# Mutating a nanobody against a Treponema Rrf2 family protein

The target is an Rrf2 family protein from Treponema, possibly a single domain of it.

Target sequence: MKISTRGKYALRFMFYMAEHGKDGFIALKDVSDYENISLKYLEQIAALLSKAGLLVSVRGPQGGYKLAKSPDRYTALDIIRVTEGDLSPVAETAGDGEKESDRIINEVLWKGLKTAVDDFLGSVTLEDLVNKSKTMEDFVYMI

Starting nanobody, numbered sequentially along the chain: EVQLVESGGGLVQAGGSLRLSCVASGITIDDDLMAWYRQPPGNERDWVATITAIFTYYADSVKGRFTVSRDNAKNTLYLQMNSLEPEDTATYYCWDRTNKIWGQGTLVTVSS

Folding the sequences together gives this model.
Amino acid sequence: MKISTRGKYALRFMFYMAEHGKDGFIALKDVSDYENISLKYLEQIAALLSKAGLLVSVRGPQGGYKLAKSPDRYTALDIIRVTEGDLSPVAETAGDGEKESDRIINEVLWKGLKTAVDDFLGSVTLEDLVNKSKTMEDFVYMI
Amino acid sequence: EVQLVESGGGLVQAGGSLRLSCVASGITIDDDLMAWYRQPPGNERDWVATITAIFTYYADSVKGRFTVSRDNAKNTLYLQMNSLEPEDTATYYCWDRTNKIWGQGTLVTVSS
Repeated sequence: MKISTRGKYALRFMFYMAEHGKDGFIALKDVSDYENISLKYLEQIAALLSKAGLLVSVRGPQGGYKLAKSPDRYTALDIIRVTEGDLSPVAETAGDGEKESDRIINEVLWKGLKTAVDDFLGSVTLEDLVNKSKTMEDFVYMI
Repeated sequence: EVQLVESGGGLVQAGGSLRLSCVASGITIDDDLMAWYRQPPGNERDWVATITAIFTYYADSVKGRFTVSRDNAKNTLYLQMNSLEPEDTATYYCWDRTNKIWGQGTLVTVSS
């Protein structure tokens, strides 16, 4: 199981949107400049997220993107599912399921691992991530 | 005053179906992050399914057999359980992660 560069950048993009998007639409150029992600790549990511219903977009000089819902309504799993699809912890191989040992290991170990990962990612909200950032900033100022 | 109440549990033979309901009062659940968990007898609570504002997700052990949904007009979360197996025997709990509230559970017993 390996998250691609697209998945990592989608999470950073959504994080930026949650931190900076309270008052309206955000131009992708602002995200590109702040996160150091190429504008063309952000356009591809924004299109995927918008098609899946995670972002709302508007064209024009005052246009851009914003979150479709408040940050506490998004999970890390929602974002990762859009960019990565349904990830398996192991690759499929020829002869899968032919031996009892393979069936048992799959049912106990690999399905269990996938379930644990999906449960965890579905329990972390975009707001949780943003709140952790605010907590770390407060700690720095207190020293 | 705020609560989740599960219902629809009972005894069913293997291969049968049940539909669980989780009725919310004191809150609305329209876009809430909600999940079903189950606790088999003598075991820890296991994740079953999640519904977000956008998608639904399932533990691999129930995928294809169980469906989570919600009816906003009735303020109710559902779990449709088909092709039930003895291993599905558990107390099923509704969880609203957004409001951090558990229901009291409903017992499902699947006989062989």

All structures here are predicted, and the binding outcomes are computed from them rather than measured.

Round 1. Mutating the binder's Tyr57 to Ile, in CDR2, makes predicted binding much weaker than in the starting design. The tyrosine lies against target Leu77, Asp78 and Arg81 and hydrogen bonds to both the side chain and backbone of Asp78. The mutant cannot be placed reliably, but Ile has neither a ring nor a hydroxyl, so it probably cannot serve this partly greasy, partly charged helical surface.

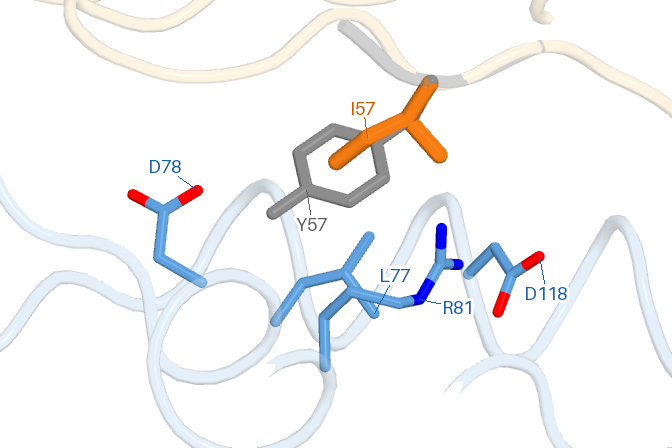
Tyr57 to Ile, overlaid on the earlier pose near target Leu77, Asp78 and Arg81, with the old side chain gray, the new one orange and target residues blue. Each close-up shows one of several predicted models, with close polar atoms joined by dashes; some don't hold up in repeat predictions, and the text doesn't count them.

Round 2. Asp31 to Glu in CDR1 and Thr52 to Val in CDR2 are together expected to reduce affinity sharply. In the running best, Asp31 forms a salt bridge with target Lys69, and Thr52 hydrogen bonds to target Asp78. Glu keeps the charge but lengthens the side chain, while Val replaces a hydroxyl with a methyl. No dependable model of the complex emerges, and either mutation could be responsible.

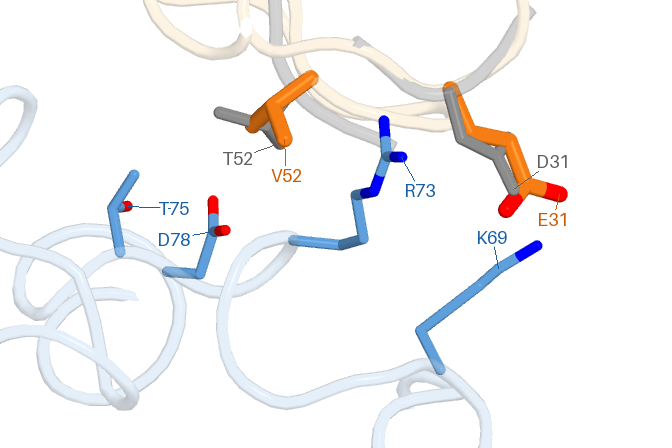
Asp31 to Glu and Thr52 to Val, overlaid on the earlier pose near target Lys69, Arg73, Thr75 and Asp78.

Round 3. With Asp31 to His, the modelled interaction gets weaker. His31 rests against target Arg73 and makes a backbone hydrogen bond to it, but gives up the packing and salt bridge with Lys69. A short, negatively charged side chain seems to suit these basic neighbours better.

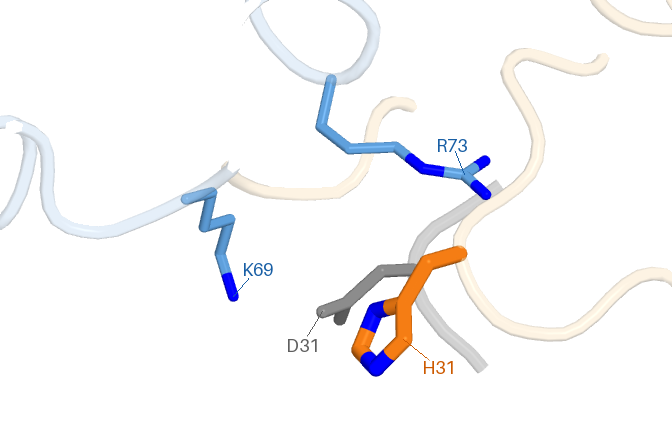
Asp31 to His, with target Lys69 and Arg73.

Round 4. Two CDR2 mutations, Ile54 to Pro and Tyr57 to Asp, are predicted to be strongly deleterious. The binder's Ile54 normally sits against target Leu54, Tyr74 and Asp78. Proline could distort the loop, and Asp57 would put a negative charge near Asp78. The mutant's placement is too uncertain to test either idea.

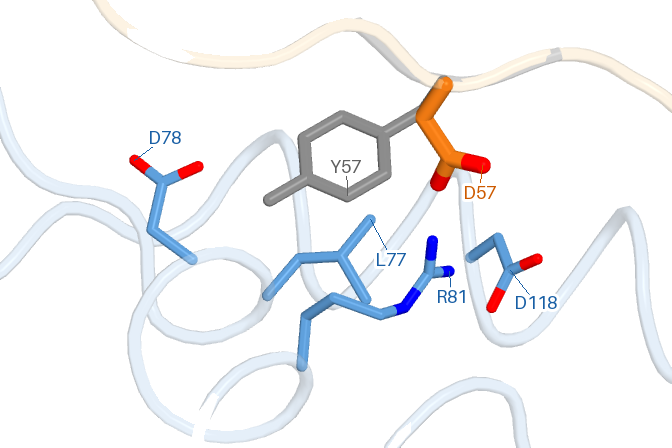
Tyr57 to Asp, overlaid on the earlier pose near target Leu77, Asp78 and Arg81.

Round 5. Combining Asp31 to Ser with Tyr57 to Phe leaves predicted binding far weaker, with no trustworthy pose. Ser cannot form the salt bridge to target Lys69, and Phe keeps the ring but lacks the hydroxyl for bonding to target Asp78. Because both change at once, the hydroxyl's own contribution remains unknown.

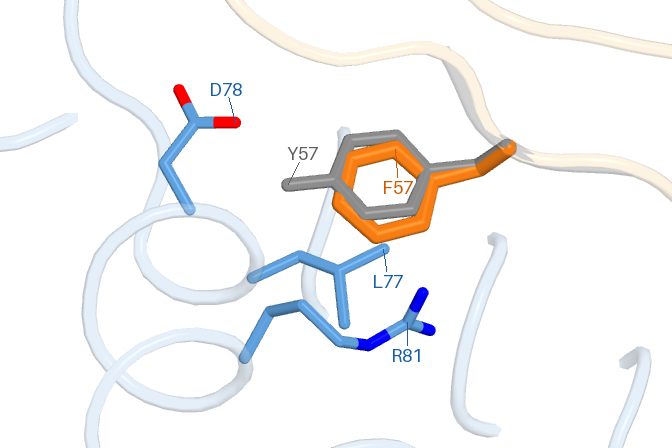
Tyr57 to Phe, overlaid on the earlier pose near target Leu77, Asp78 and Arg81.

Round 6. Thr52 to Arg is expected to reduce affinity greatly. Arginine might pair with target Asp78 in principle, but the complex no longer models convincingly. Thr52 fits against that aspartate while hydrogen bonding to it, and there may be no room for a much longer side chain.

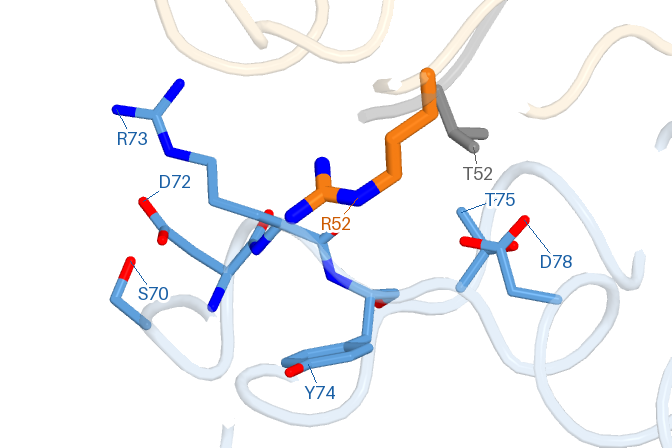
Thr52 to Arg, overlaid on the earlier pose near target Arg73, Tyr74, Thr75 and Asp78.

Round 7. In CDR3, Arg97 to Ala makes the modelled interaction much weaker. The arginine leans on target Ser123, hydrogen bonds to its backbone and forms a salt bridge with target Asp128. Alanine lacks the reach and charge for this, which may explain why the mutant finds no reliable position.

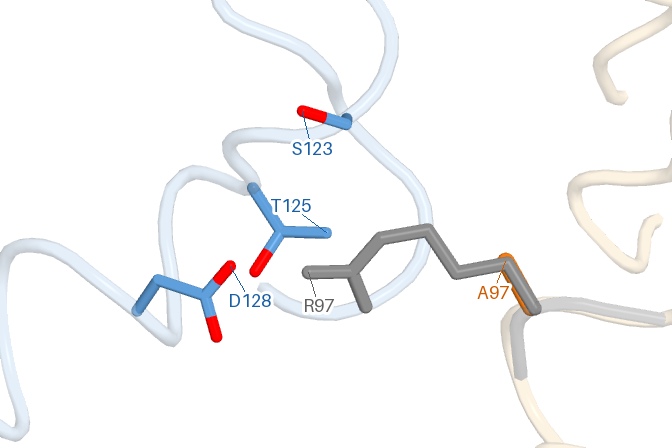
Arg97 to Ala, overlaid on the earlier pose near target Ser123, Thr125 and Asp128.

Round 8. Asp32 to Asn, in CDR1, is predicted to be beneficial. A salt bridge with target Arg73 becomes a hydrogen bond to the same residue. That exchange does not obviously explain the gain, but it suggests that position 32 needs no negative charge. The Asn32 design becomes the running best.

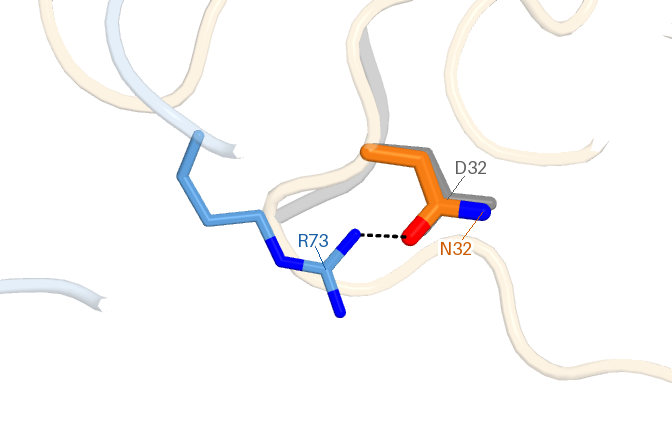
Asp32 to Asn, with target Arg73.

Round 9. With Asn32 to His in CDR1 and Ala53 to Trp in CDR2, predicted binding is stronger than for the running best. His32 only grazes target Arg73. Ala53 touches just Lys69, whereas Trp53 spreads across target Leu54, Lys69, Arg73 and Tyr74 and hydrogen bonds to the Arg73 backbone. A broad ring plausibly suits these hydrophobic groups and long basic side chains, though the two mutations' effects are not separated here.

Nearby, binder Asp31 gains a salt bridge, a backbone hydrogen bond and packing with Arg73. It stops packing against Lys69 but keeps that salt bridge. Binder Ile54 loses contact with target Tyr74, and Arg97 loses its bridge to Asp128. Both mutations are carried forward.

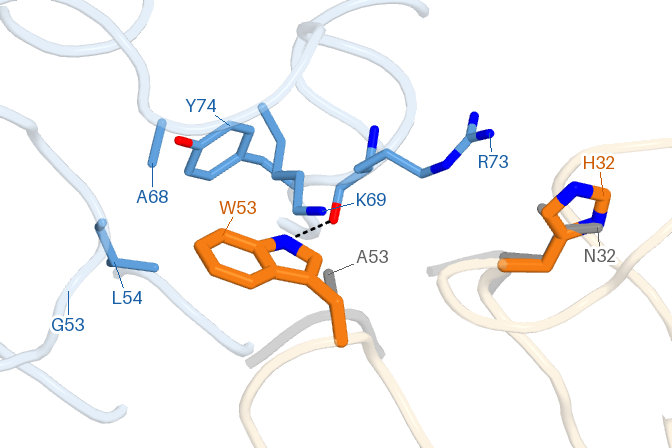
Ala53 to Trp and Asn32 to His, with target Leu54, Lys69, Arg73 and Tyr74.

Round 10. Leu33 to Tyr in CDR1, together with Tyr57 to Asp, is expected to reduce affinity steeply from the new running best. Leu33 nestles against target Arg73 and Thr75, and Tyr57 still bonds to target Asp78. Added bulk at one site or an acid at the other could be the cause, but the model is too uncertain to tell.

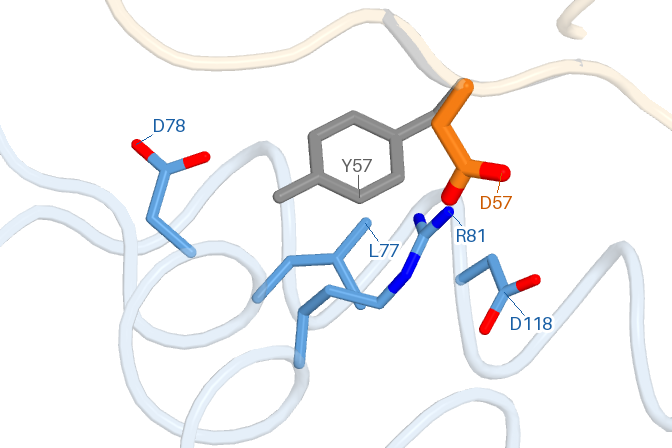
Tyr57 to Asp, overlaid on the earlier pose near target Leu77, Asp78 and Arg81.

Round 11. The modelled interaction gets far weaker with Leu33 to Val and Tyr57 to Met. Val33 still touches target Arg73 and Thr75, but Met57 keeps only Leu77, losing the Arg81 contact and both hydrogen bonds to Asp78. Binder Ile54 also leaves target Gly53. New bonds from binder Thr98 to the target's Asp72 backbone and from binder Lys100 to target Asp128 do not compensate. Position 57 is the likelier cause, although Val33 is not tested alone.

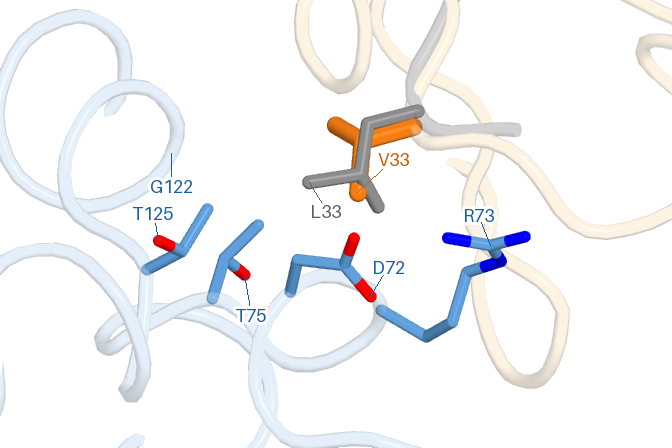
Leu33 to Val, with target Asp72, Arg73 and Thr75.

Round 12. Tyr57 to Asp, this time alone, is predicted to be highly deleterious, and again no credible pose results. This mutation is therefore enough for a large loss. Asp is probably too short to cover target Leu77 and Arg81, and may be repelled by the Asp78 that tyrosine bonds to.

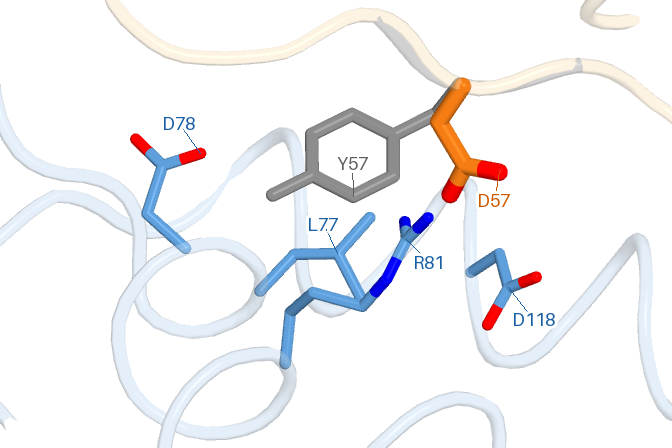
Tyr57 to Asp, overlaid on the earlier pose near target Leu77, Asp78, Arg81 and Asp118.

Round 13. For Leu33 to Tyr alone, predicted binding is much weaker. Tyr33 keeps the contact with target Thr75 and reaches Gly122, hydrogen bonding to its backbone. However, it leaves target Arg73, and binder Asp31 loses all its interactions with that arginine. The larger ring appears to disrupt a network worth more than the new bond.

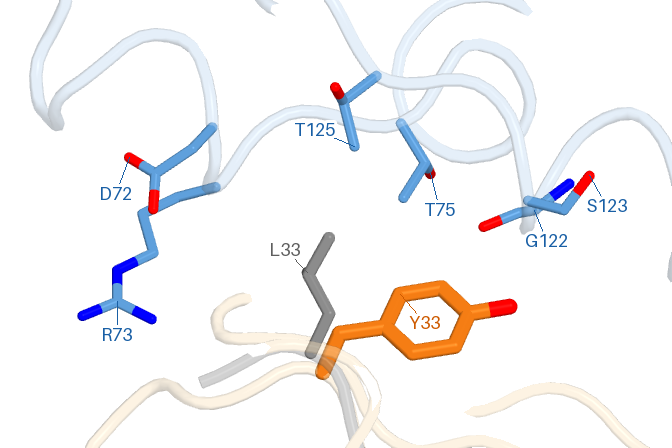
Leu33 to Tyr, with target Arg73, Thr75 and Gly122.

Round 14. Phe55 to Lys, in CDR2, is expected to reduce affinity substantially. The phenyl ring covers target Asp78, Arg81 and Val82, while lysine merely brushes Asp78. Binder Arg97 also loses its packing with target Ser123, and gains elsewhere, including a salt bridge from binder Asp60 to target Lys114, fall short. This helical patch seems to favor a nonpolar face over a positive charge.

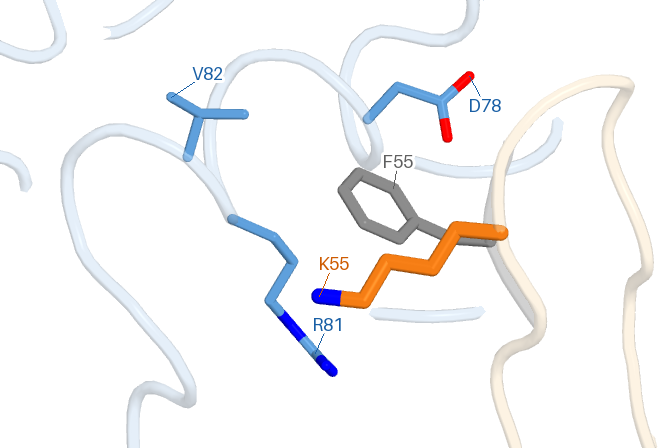
Phe55 to Lys, with target Asp78, Arg81 and Val82.

Round 15. Trp53 to Met makes the modelled interaction far weaker. Methionine still touches target Lys69 and Tyr74 but loses Leu54 and Arg73, including the backbone hydrogen bond. Packing of binder Tyr37 with target Asp119 and binder Ile54 with target Gly53 also goes, although Arg97 regains its bridge to Asp128. With His32 unchanged, this comparison supports the importance of tryptophan's broad ring and hydrogen bond donor.

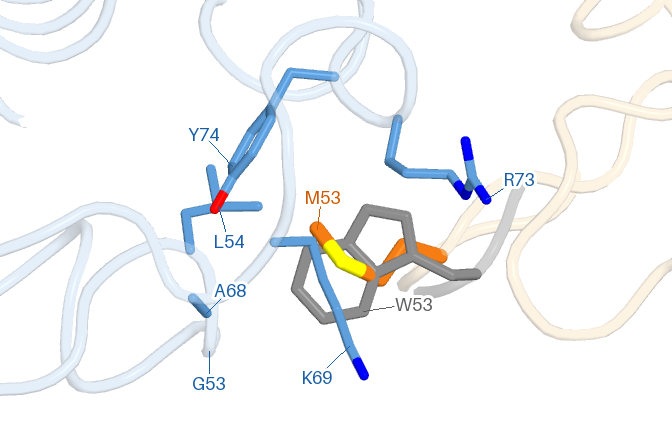
Trp53 to Met, with target Leu54, Lys69, Arg73 and Tyr74.

The best design overall comes from round 9, differing from the start by Asp32 to His and Ala53 to Trp. Its interface is modelled with confidence, and its predicted binding is much stronger than the starting nanobody's.

Final sequence: EVQLVESGGGLVQAGGSLRLSCVASGITIDDHLMAWYRQPPGNERDWVATITWIFTYYADSVKGRFTVSRDNAKNTLYLQMNSLEPEDTATYYCWDRTNKIWGQGTLVTVSS

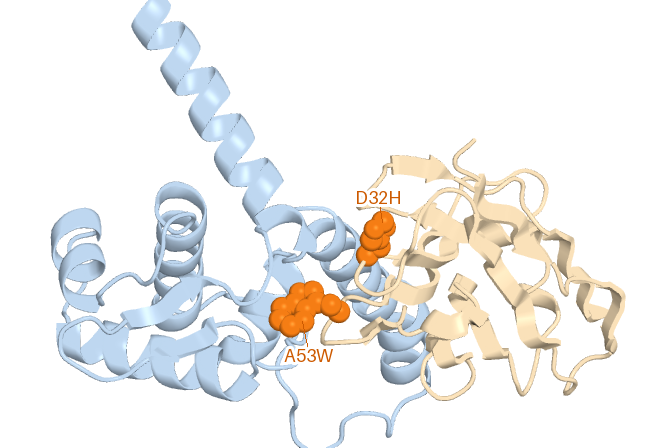
The final complex, with the target pale blue, the binder pale orange and the side chains that differ from the start as orange spheres.

For this target, the predictions favor an aromatic CDR2. Binder Trp53 spans target Leu54, Lys69, Arg73 and Tyr74, and binder Phe55 covers target Asp78, Arg81 and Val82. That Asp78 takes hydrogen bonds from the binder's small Thr52 and from Tyr57, which also lies against target Leu77 and Arg81.

In CDR1, they favor a short acid at 31 to pair with target Lys69 and Arg73, and leucine at 33 beside target Arg73 and Thr75, while position 32 can do without a negative charge. In CDR3, Arg97 next to target Ser123 is preferred over alanine. The binder's framework residues Tyr37, Trp47 and Asp60 meet the target helix from Lys111 to Asp119, but their preferences are untested.

The modelled outcomes argue against replacing Tyr57, putting a long positive side chain at 52 or 55, trading Trp53 for a narrower residue, or enlarging Leu33 at the expense of the contacts with target Arg73.